The surface this binder covered ran from the edge of a β-sheet across two neighboring helices, with hydrophobic side chains in the middle and charged ones around the rim. It belonged to a small protein annotated as "Plasmid stabilization system".

The target sequence, possibly one domain of that protein: MVTVAYHPHFEKTIRKISDARVREHVKQQIIKVIENPSTGKPMRYCRKQTREVYIPPFRLSYWYDKRQDTIVFLALYHKDEQ

The starting design, a helical minibinder of 73 residues: DKKLEKEIKKFLKDMRETGDSSKKKLKKAKKLYKKAMKALREKIKKGEGGLQVASPPMIELMFVLIDLEKKNQ

All structures here were generated by a model, and their effects on binding were predicted from them rather than measured. A script made each mutant from the current lead, the best design up to that point.

At the start, a binder loop lay along the target's strand, with Gln52 and Ala54 making backbone hydrogen bonds to target Tyr6 and Val4. The binder's third helix rested against the target's helices, and Tyr33 reached over from its second.

The first mutant changed leucine 51 to glutamate, isoleucine 59 to methionine, phenylalanine 63 to isoleucine and glutamate 69 to threonine. Leu51 had touched target His7 and Val72, Ile59 target Val4, and Phe63 target Ile14, Val26, Lys27 and Ile30, while Glu69 had formed a salt bridge with target Arg15. Predicted affinity fell, and the binder could not be placed reliably. Losing nonpolar contact and a charge pair may both have mattered, but no one swap could be blamed.

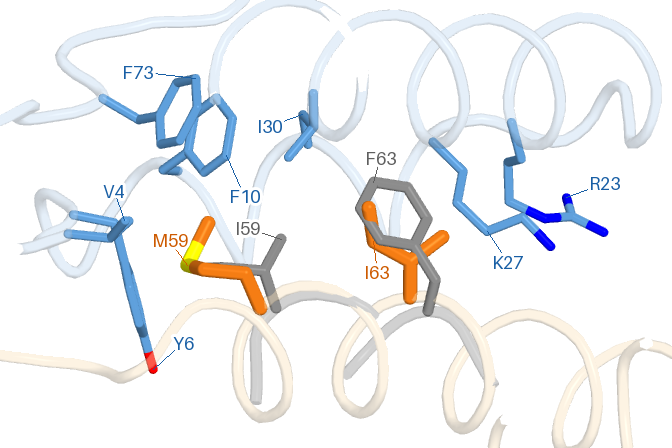
Phenylalanine 63 to isoleucine and isoleucine 59 to methionine near target Val4, Lys27 and Ile30, with old side chains gray, new ones orange and target residues blue. Here and below, any dashes link polar atoms that lie close in one sampled model; only those that persist from model to model count as bonds in the text.

Next came glutamate 5 to asparagine, tyrosine 33 to arginine and phenylalanine 63 to methionine. Glu5 had no steady partner, Tyr33 had hydrogen-bonded to target Glu11, and Phe63 had sat between the target's helices. Predicted affinity held about level, so the lead stayed. Arg33 formed a salt bridge with target Glu11, though near the like charge of target Arg15, and Met63 kept the ring's partners. Flexible, nonpolar methionine seemed a workable stand-in.

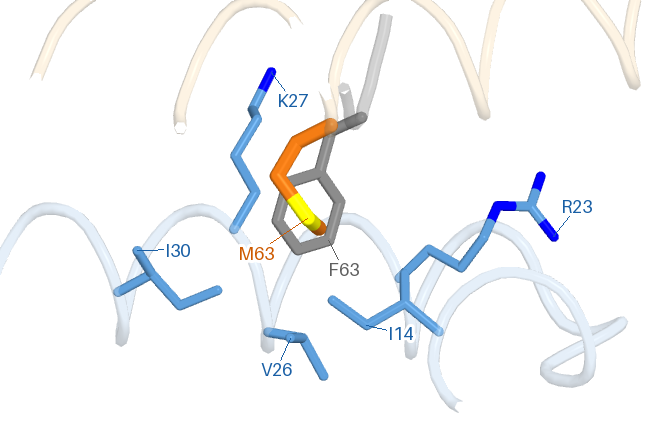
Phenylalanine 63 to methionine among target Ile14, Val26, Lys27 and Ile30.

Phenylalanine 63 to tyrosine, tried alone, added a hydroxyl to the ring in that same hydrophobic patch. This lowered predicted affinity. Tyr63 hydrogen-bonded to the backbone of target Arg23 and Lys27 but no longer rested on target Val26 or Ile30. The new bonds probably did not repay the lost packing and the cost of taking a hydroxyl out of water.

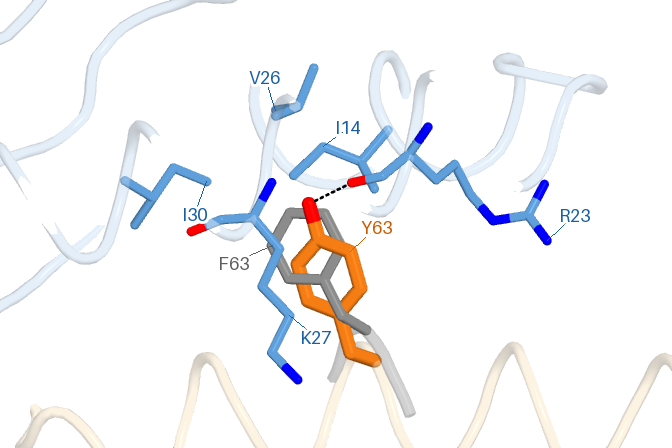
Phenylalanine 63 to tyrosine beside target Arg23, Val26, Lys27 and Ile30.

Another mutant combined phenylalanine 63 to tyrosine with tyrosine 33 to aspartate and glutamate 69 to leucine, altering the partners of the target's hydrophobic patch, Glu11 and Arg15, respectively. Predicted affinity fell steeply, and no trustworthy arrangement emerged. Putting an acid near target Glu11 and removing a salt bridge plausibly added to the cost of Tyr63.

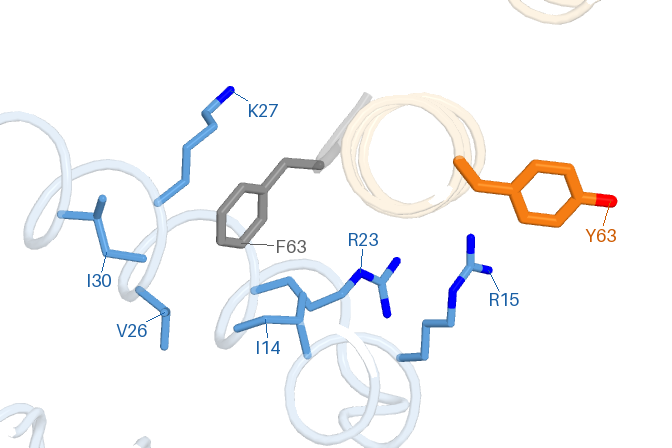
Phenylalanine 63 to tyrosine, laid onto the lead's pose, with target Ile14, Val26 and Ile30.

Alanine 54 to leucine, proline 56 to alanine, isoleucine 66 to leucine and glutamate 69 to glutamine went in together. Ala54 had paired with the target's strand, Pro56 had grazed target Met1 and Ile34, Ile66 had lain against target Ile14, Arg15 and Arg23, and Glu69 had bridged to that Arg15. The result was a large drop in predicted affinity. The modelled complex was too uncertain for its contacts to explain why.

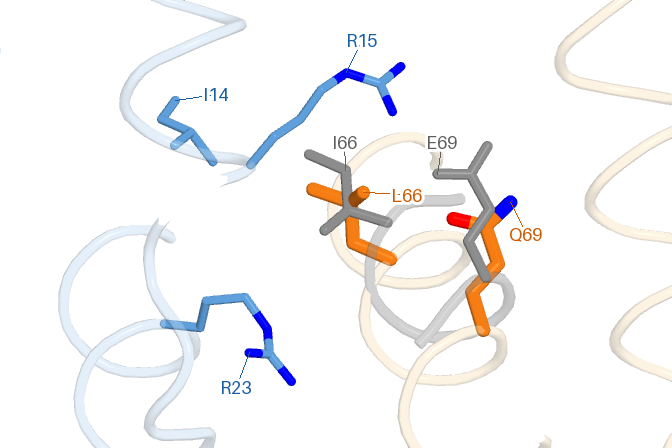
Isoleucine 66 to leucine and glutamate 69 to glutamine near target Ile14, Arg15 and Arg23.

Methionine 62 to phenylalanine replaced a third-helix residue that had leaned on target Glu11. Predicted affinity hardly moved, and the swap was not kept. The ring reached target Ile14 and Arg15 as well, while binder Ile59 shifted from target Val4 to Ile30. There seemed to be room for bulk here, but little reward for it.

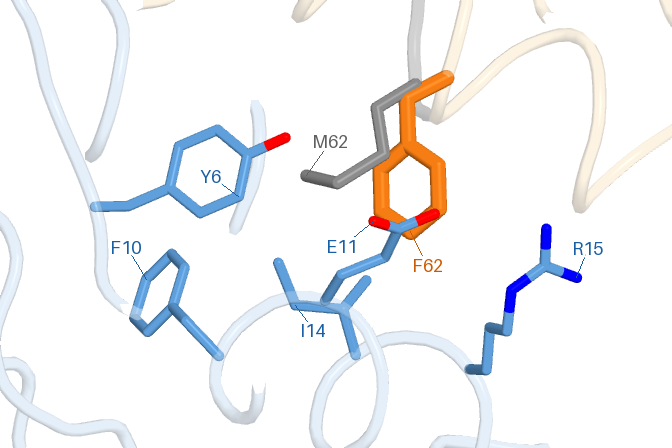
Methionine 62 to phenylalanine with target Glu11, Ile14 and Arg15.

In the binder's loop, valine 53 to proline changed a residue that had only brushed target Thr3, Val4 and Ala5. Predicted affinity rose, and this mutant became the current lead. Pro53 made only faint contact itself, so new packing did not explain the gain. Because proline restricts the backbone, it may have held its neighbors ready to pair with the target's strand.

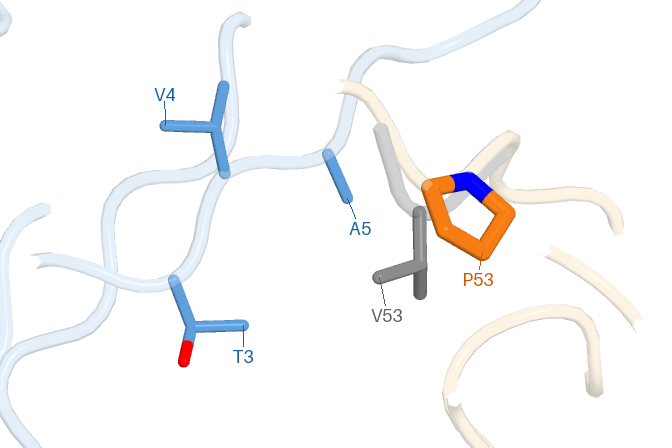
Valine 53 to proline alongside target Thr3, Val4 and Ala5.

Next door, glutamine 52 to asparagine shortened a residue that had rested on target Tyr6 and bonded to its backbone. Predicted affinity went down. Asn52 lost both interactions and merely skimmed target Ala5. Asparagine has the same backbone atoms to offer, so the loop probably sat differently in this particular design.

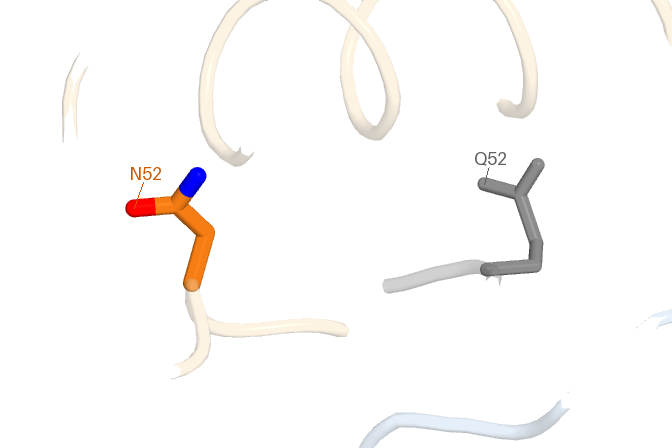
Glutamine 52 to asparagine, with the old binder laid onto the new pose and no target residue near enough to draw.

Tyrosine 33 to methionine was then joined by glutamine 52 to methionine and alanine 54 to isoleucine. In the current lead, Tyr33 had hydrogen-bonded to target Tyr6 and Glu11, and both loop residues had held the target's strand. A sharp fall in predicted affinity followed. Met52 and Ile54 preserved the backbone bonds and packing, whereas Met33 found no lasting contact. That suggested the loss of polar bonding at position 33, although the loop swaps could have contributed.

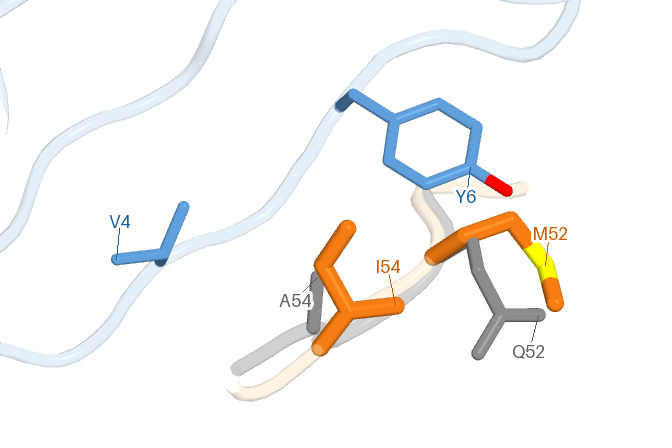
Alanine 54 to isoleucine and glutamine 52 to methionine beside target Val4 and Tyr6.

Tyrosine 33 to methionine returned with glutamine 52 to leucine, glutamate 60 to tyrosine and methionine 62 to tyrosine. Between them, Tyr33, Gln52 and Met62 had covered target Tyr6 and Glu11, while Glu60 had just reached target Lys27. Again predicted affinity plunged, this time without a dependable pose. The shared Met33 was a suspect, but it was never tested alone.

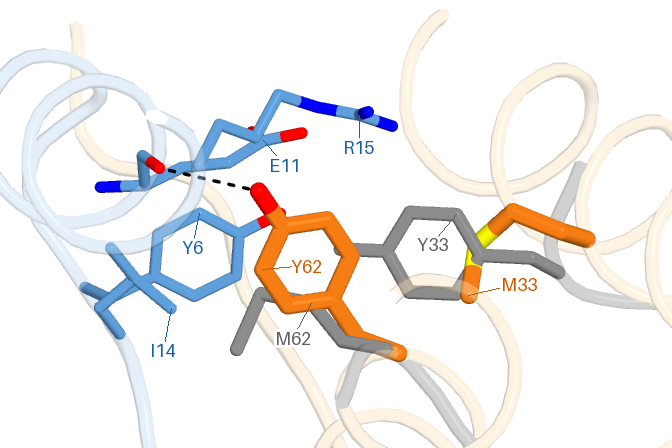
Methionine 62 to tyrosine and tyrosine 33 to methionine near target Tyr6, Glu11 and Arg15.

Isoleucine 66 to threonine put a smaller, more polar residue where the binder had met target Ile14, Arg15 and Arg23. Predicted affinity was essentially unchanged, and the lead kept isoleucine. Thr66 still touched both arginines. Binder Met62 picked up target Ile14 and, along with binder Met58, target Tyr6, which may have compensated.

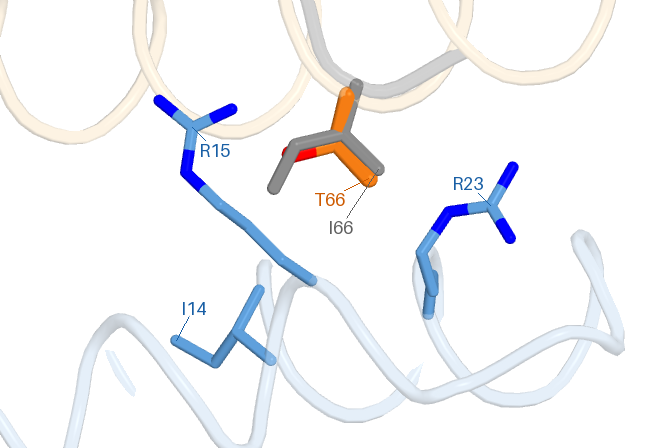
Isoleucine 66 to threonine with target Ile14, Arg15 and Arg23.

Phenylalanine 63 to lysine exchanged the ring lying among target Ile14, Arg23, Val26, Lys27 and Ile30 for a charged chain. Predicted affinity dropped heavily, and the binder's position became unclear. A positive charge was likely a poor match for a greasy patch flanked by other positive charges.

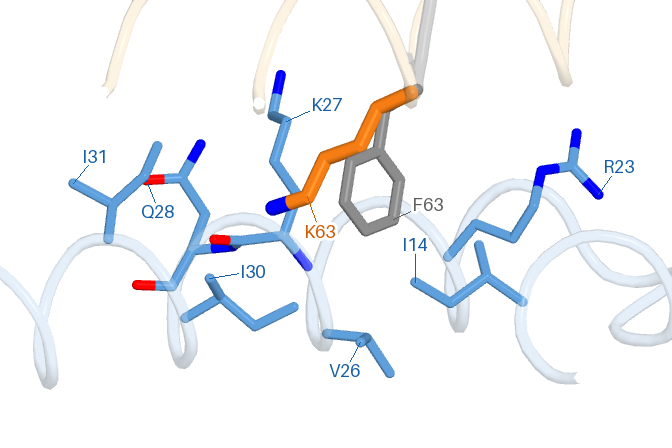
Phenylalanine 63 to lysine, laid onto the lead's pose, amid target Ile14, Arg23, Lys27 and Ile30.

The next mutant carried isoleucine 44 to leucine, proline 56 to glutamate and aspartate 67 to asparagine. Ile44 had made no steady contact, Pro56 had lightly touched target Ile34, and Asp67 had formed a salt bridge with target Arg23. Predicted affinity climbed, and all three swaps entered the current lead. Glu56 settled against target Ile31 despite the nearby negative charge of target Glu35, Asn67 hydrogen-bonded to target Arg23, and binder Met58 reached target Tyr6. The added packing may have helped, though the credit could not be divided.

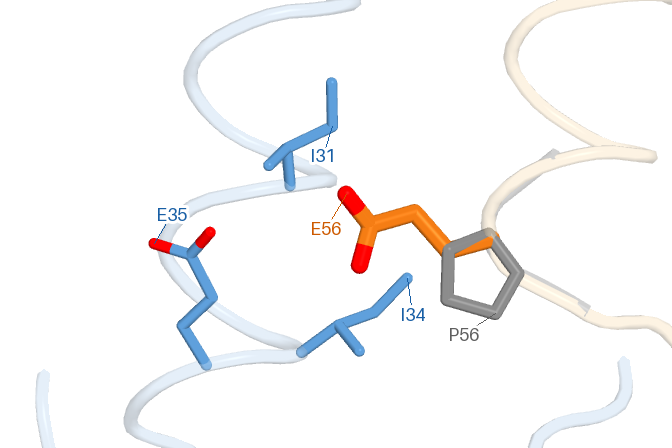
Proline 56 to glutamate near target Ile31, Ile34 and Glu35.

Lysine 45 to glycine, glutamate 48 to isoleucine, glutamine 52 to asparagine and isoleucine 59 to phenylalanine followed. The first two loop positions had lacked regular partners, Gln52 had held target Tyr6, and Ile59 had touched target Ile30. Predicted affinity rose, making this the current lead. Phe59 nestled among target Tyr6, Phe10, Ile30, Ile34 and Phe73, and binder Leu51 and Met62 gained contact with the target's strand, although Tyr33 let go of target Glu11. This time Asn52 kept its backbone bond. Filling an aromatic pocket seemed the likeliest source of the gain, but Phe59 was not tested separately.

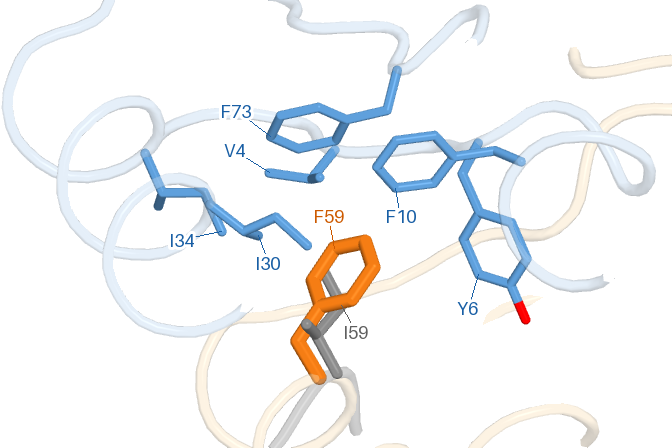
Isoleucine 59 to phenylalanine among target Tyr6, Phe10, Ile30, Ile34 and Phe73.

Then came leucine 44 to phenylalanine, isoleucine 66 to tyrosine and lysine 70 to glutamate. Leu44 had no steady partner, Ile66 had lain on target Arg15 and Arg23, and Lys70 had bonded to the backbone of that Arg15 while resting against the like-charged Arg23. Predicted affinity fell a long way. Yet the new contacts looked attractive: Tyr66 hydrogen-bonded to target Glu11, Glu70 formed a salt bridge with target Arg23, and Phe44 grazed target Thr3. Losing the lysine's backbone bond may have hurt, but the contacts did not account for so large a fall.

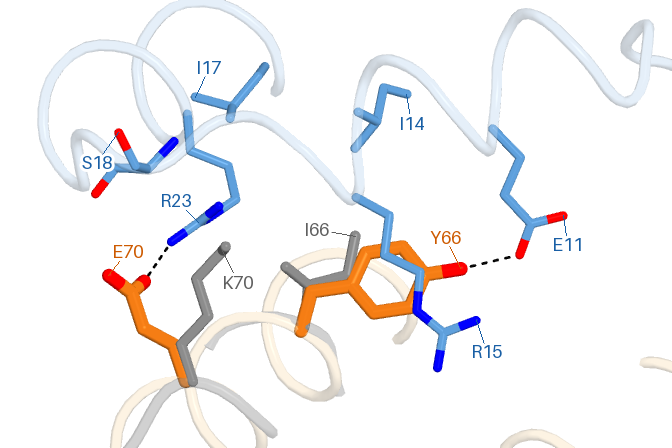
Isoleucine 66 to tyrosine and lysine 70 to glutamate with target Glu11, Arg15 and Arg23.

Phenylalanine 59 to leucine, glutamate 60 to valine and asparagine 67 to proline all lay in the third helix. Phe59 had filled the aromatic pocket, Glu60 had leaned on target Ile31, and Asn67 had bonded to target Arg23. Predicted affinity sank far below the lead's, leaving no convincing pose. Leucine may have underfilled the pocket, and proline, which cannot donate a backbone hydrogen bond, may have disrupted the helix.

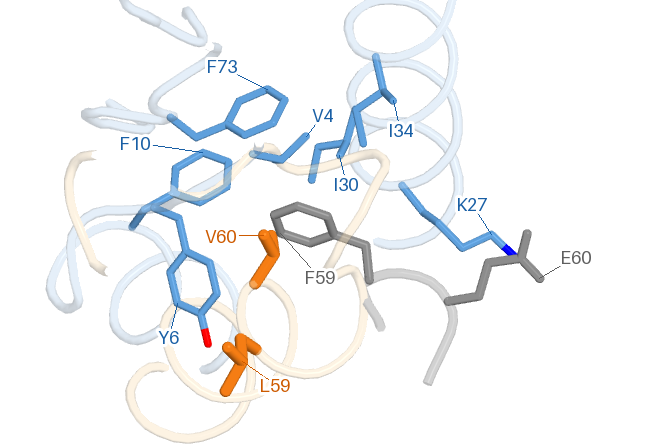
Phenylalanine 59 to leucine and glutamate 60 to valine, laid onto the lead's pose, near target Phe10, Lys27, Ile30 and Phe73.

The best design overall was therefore the mutant that introduced Phe59, with a predicted affinity far above the start's and a confidently modelled interface. It carried Leu44, Gly45, Ile48, Asn52, Pro53, Glu56, Phe59 and Asn67.

Its sequence: DKKLEKEIKKFLKDMRETGDSSKKKLKKAKKLYKKAMKALREKLGKGIGGLNPASEPMFELMFVLINLEKKNQ

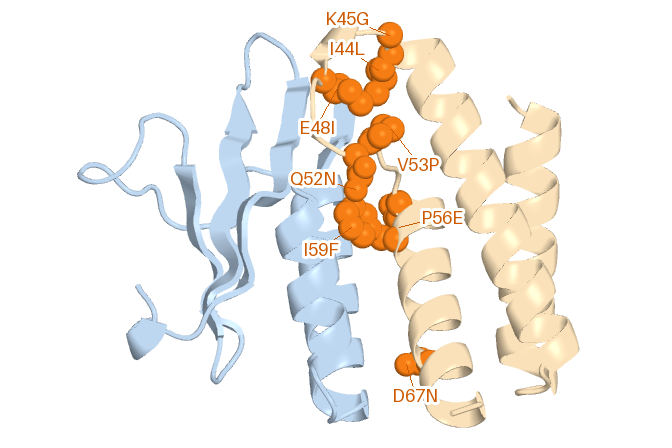
The whole final complex, with the target pale blue, the binder pale orange and side chains that differ from the start as orange spheres.

For this target, the predictions favored a hydrophobic center on the binder's third helix. That meant phenylalanine at position 59, reaching target Phe10 and Phe73, and a large nonpolar residue at 63, over target Val26 and Ile30. Phenylalanine served at 63 and methionine appeared acceptable, whereas a hydroxyl was costly and a positive charge much more so. Along the target's strand, they favored proline at binder position 53, between the backbone bonds made by 52 and 54, with nonpolar Leu51 alongside.

Around that center, the favored design kept polar partners: Tyr33 for target Tyr6, Asn67 for target Arg23, and Glu69 and Lys70 for target Arg15. Binder positions 62 and 66 had some latitude, accepting phenylalanine and threonine, respectively. On the weaker evidence of combined swaps, the predictions argued against methionine or aspartate at 33, proline at 67, and tyrosine at 66 together with glutamate at 70.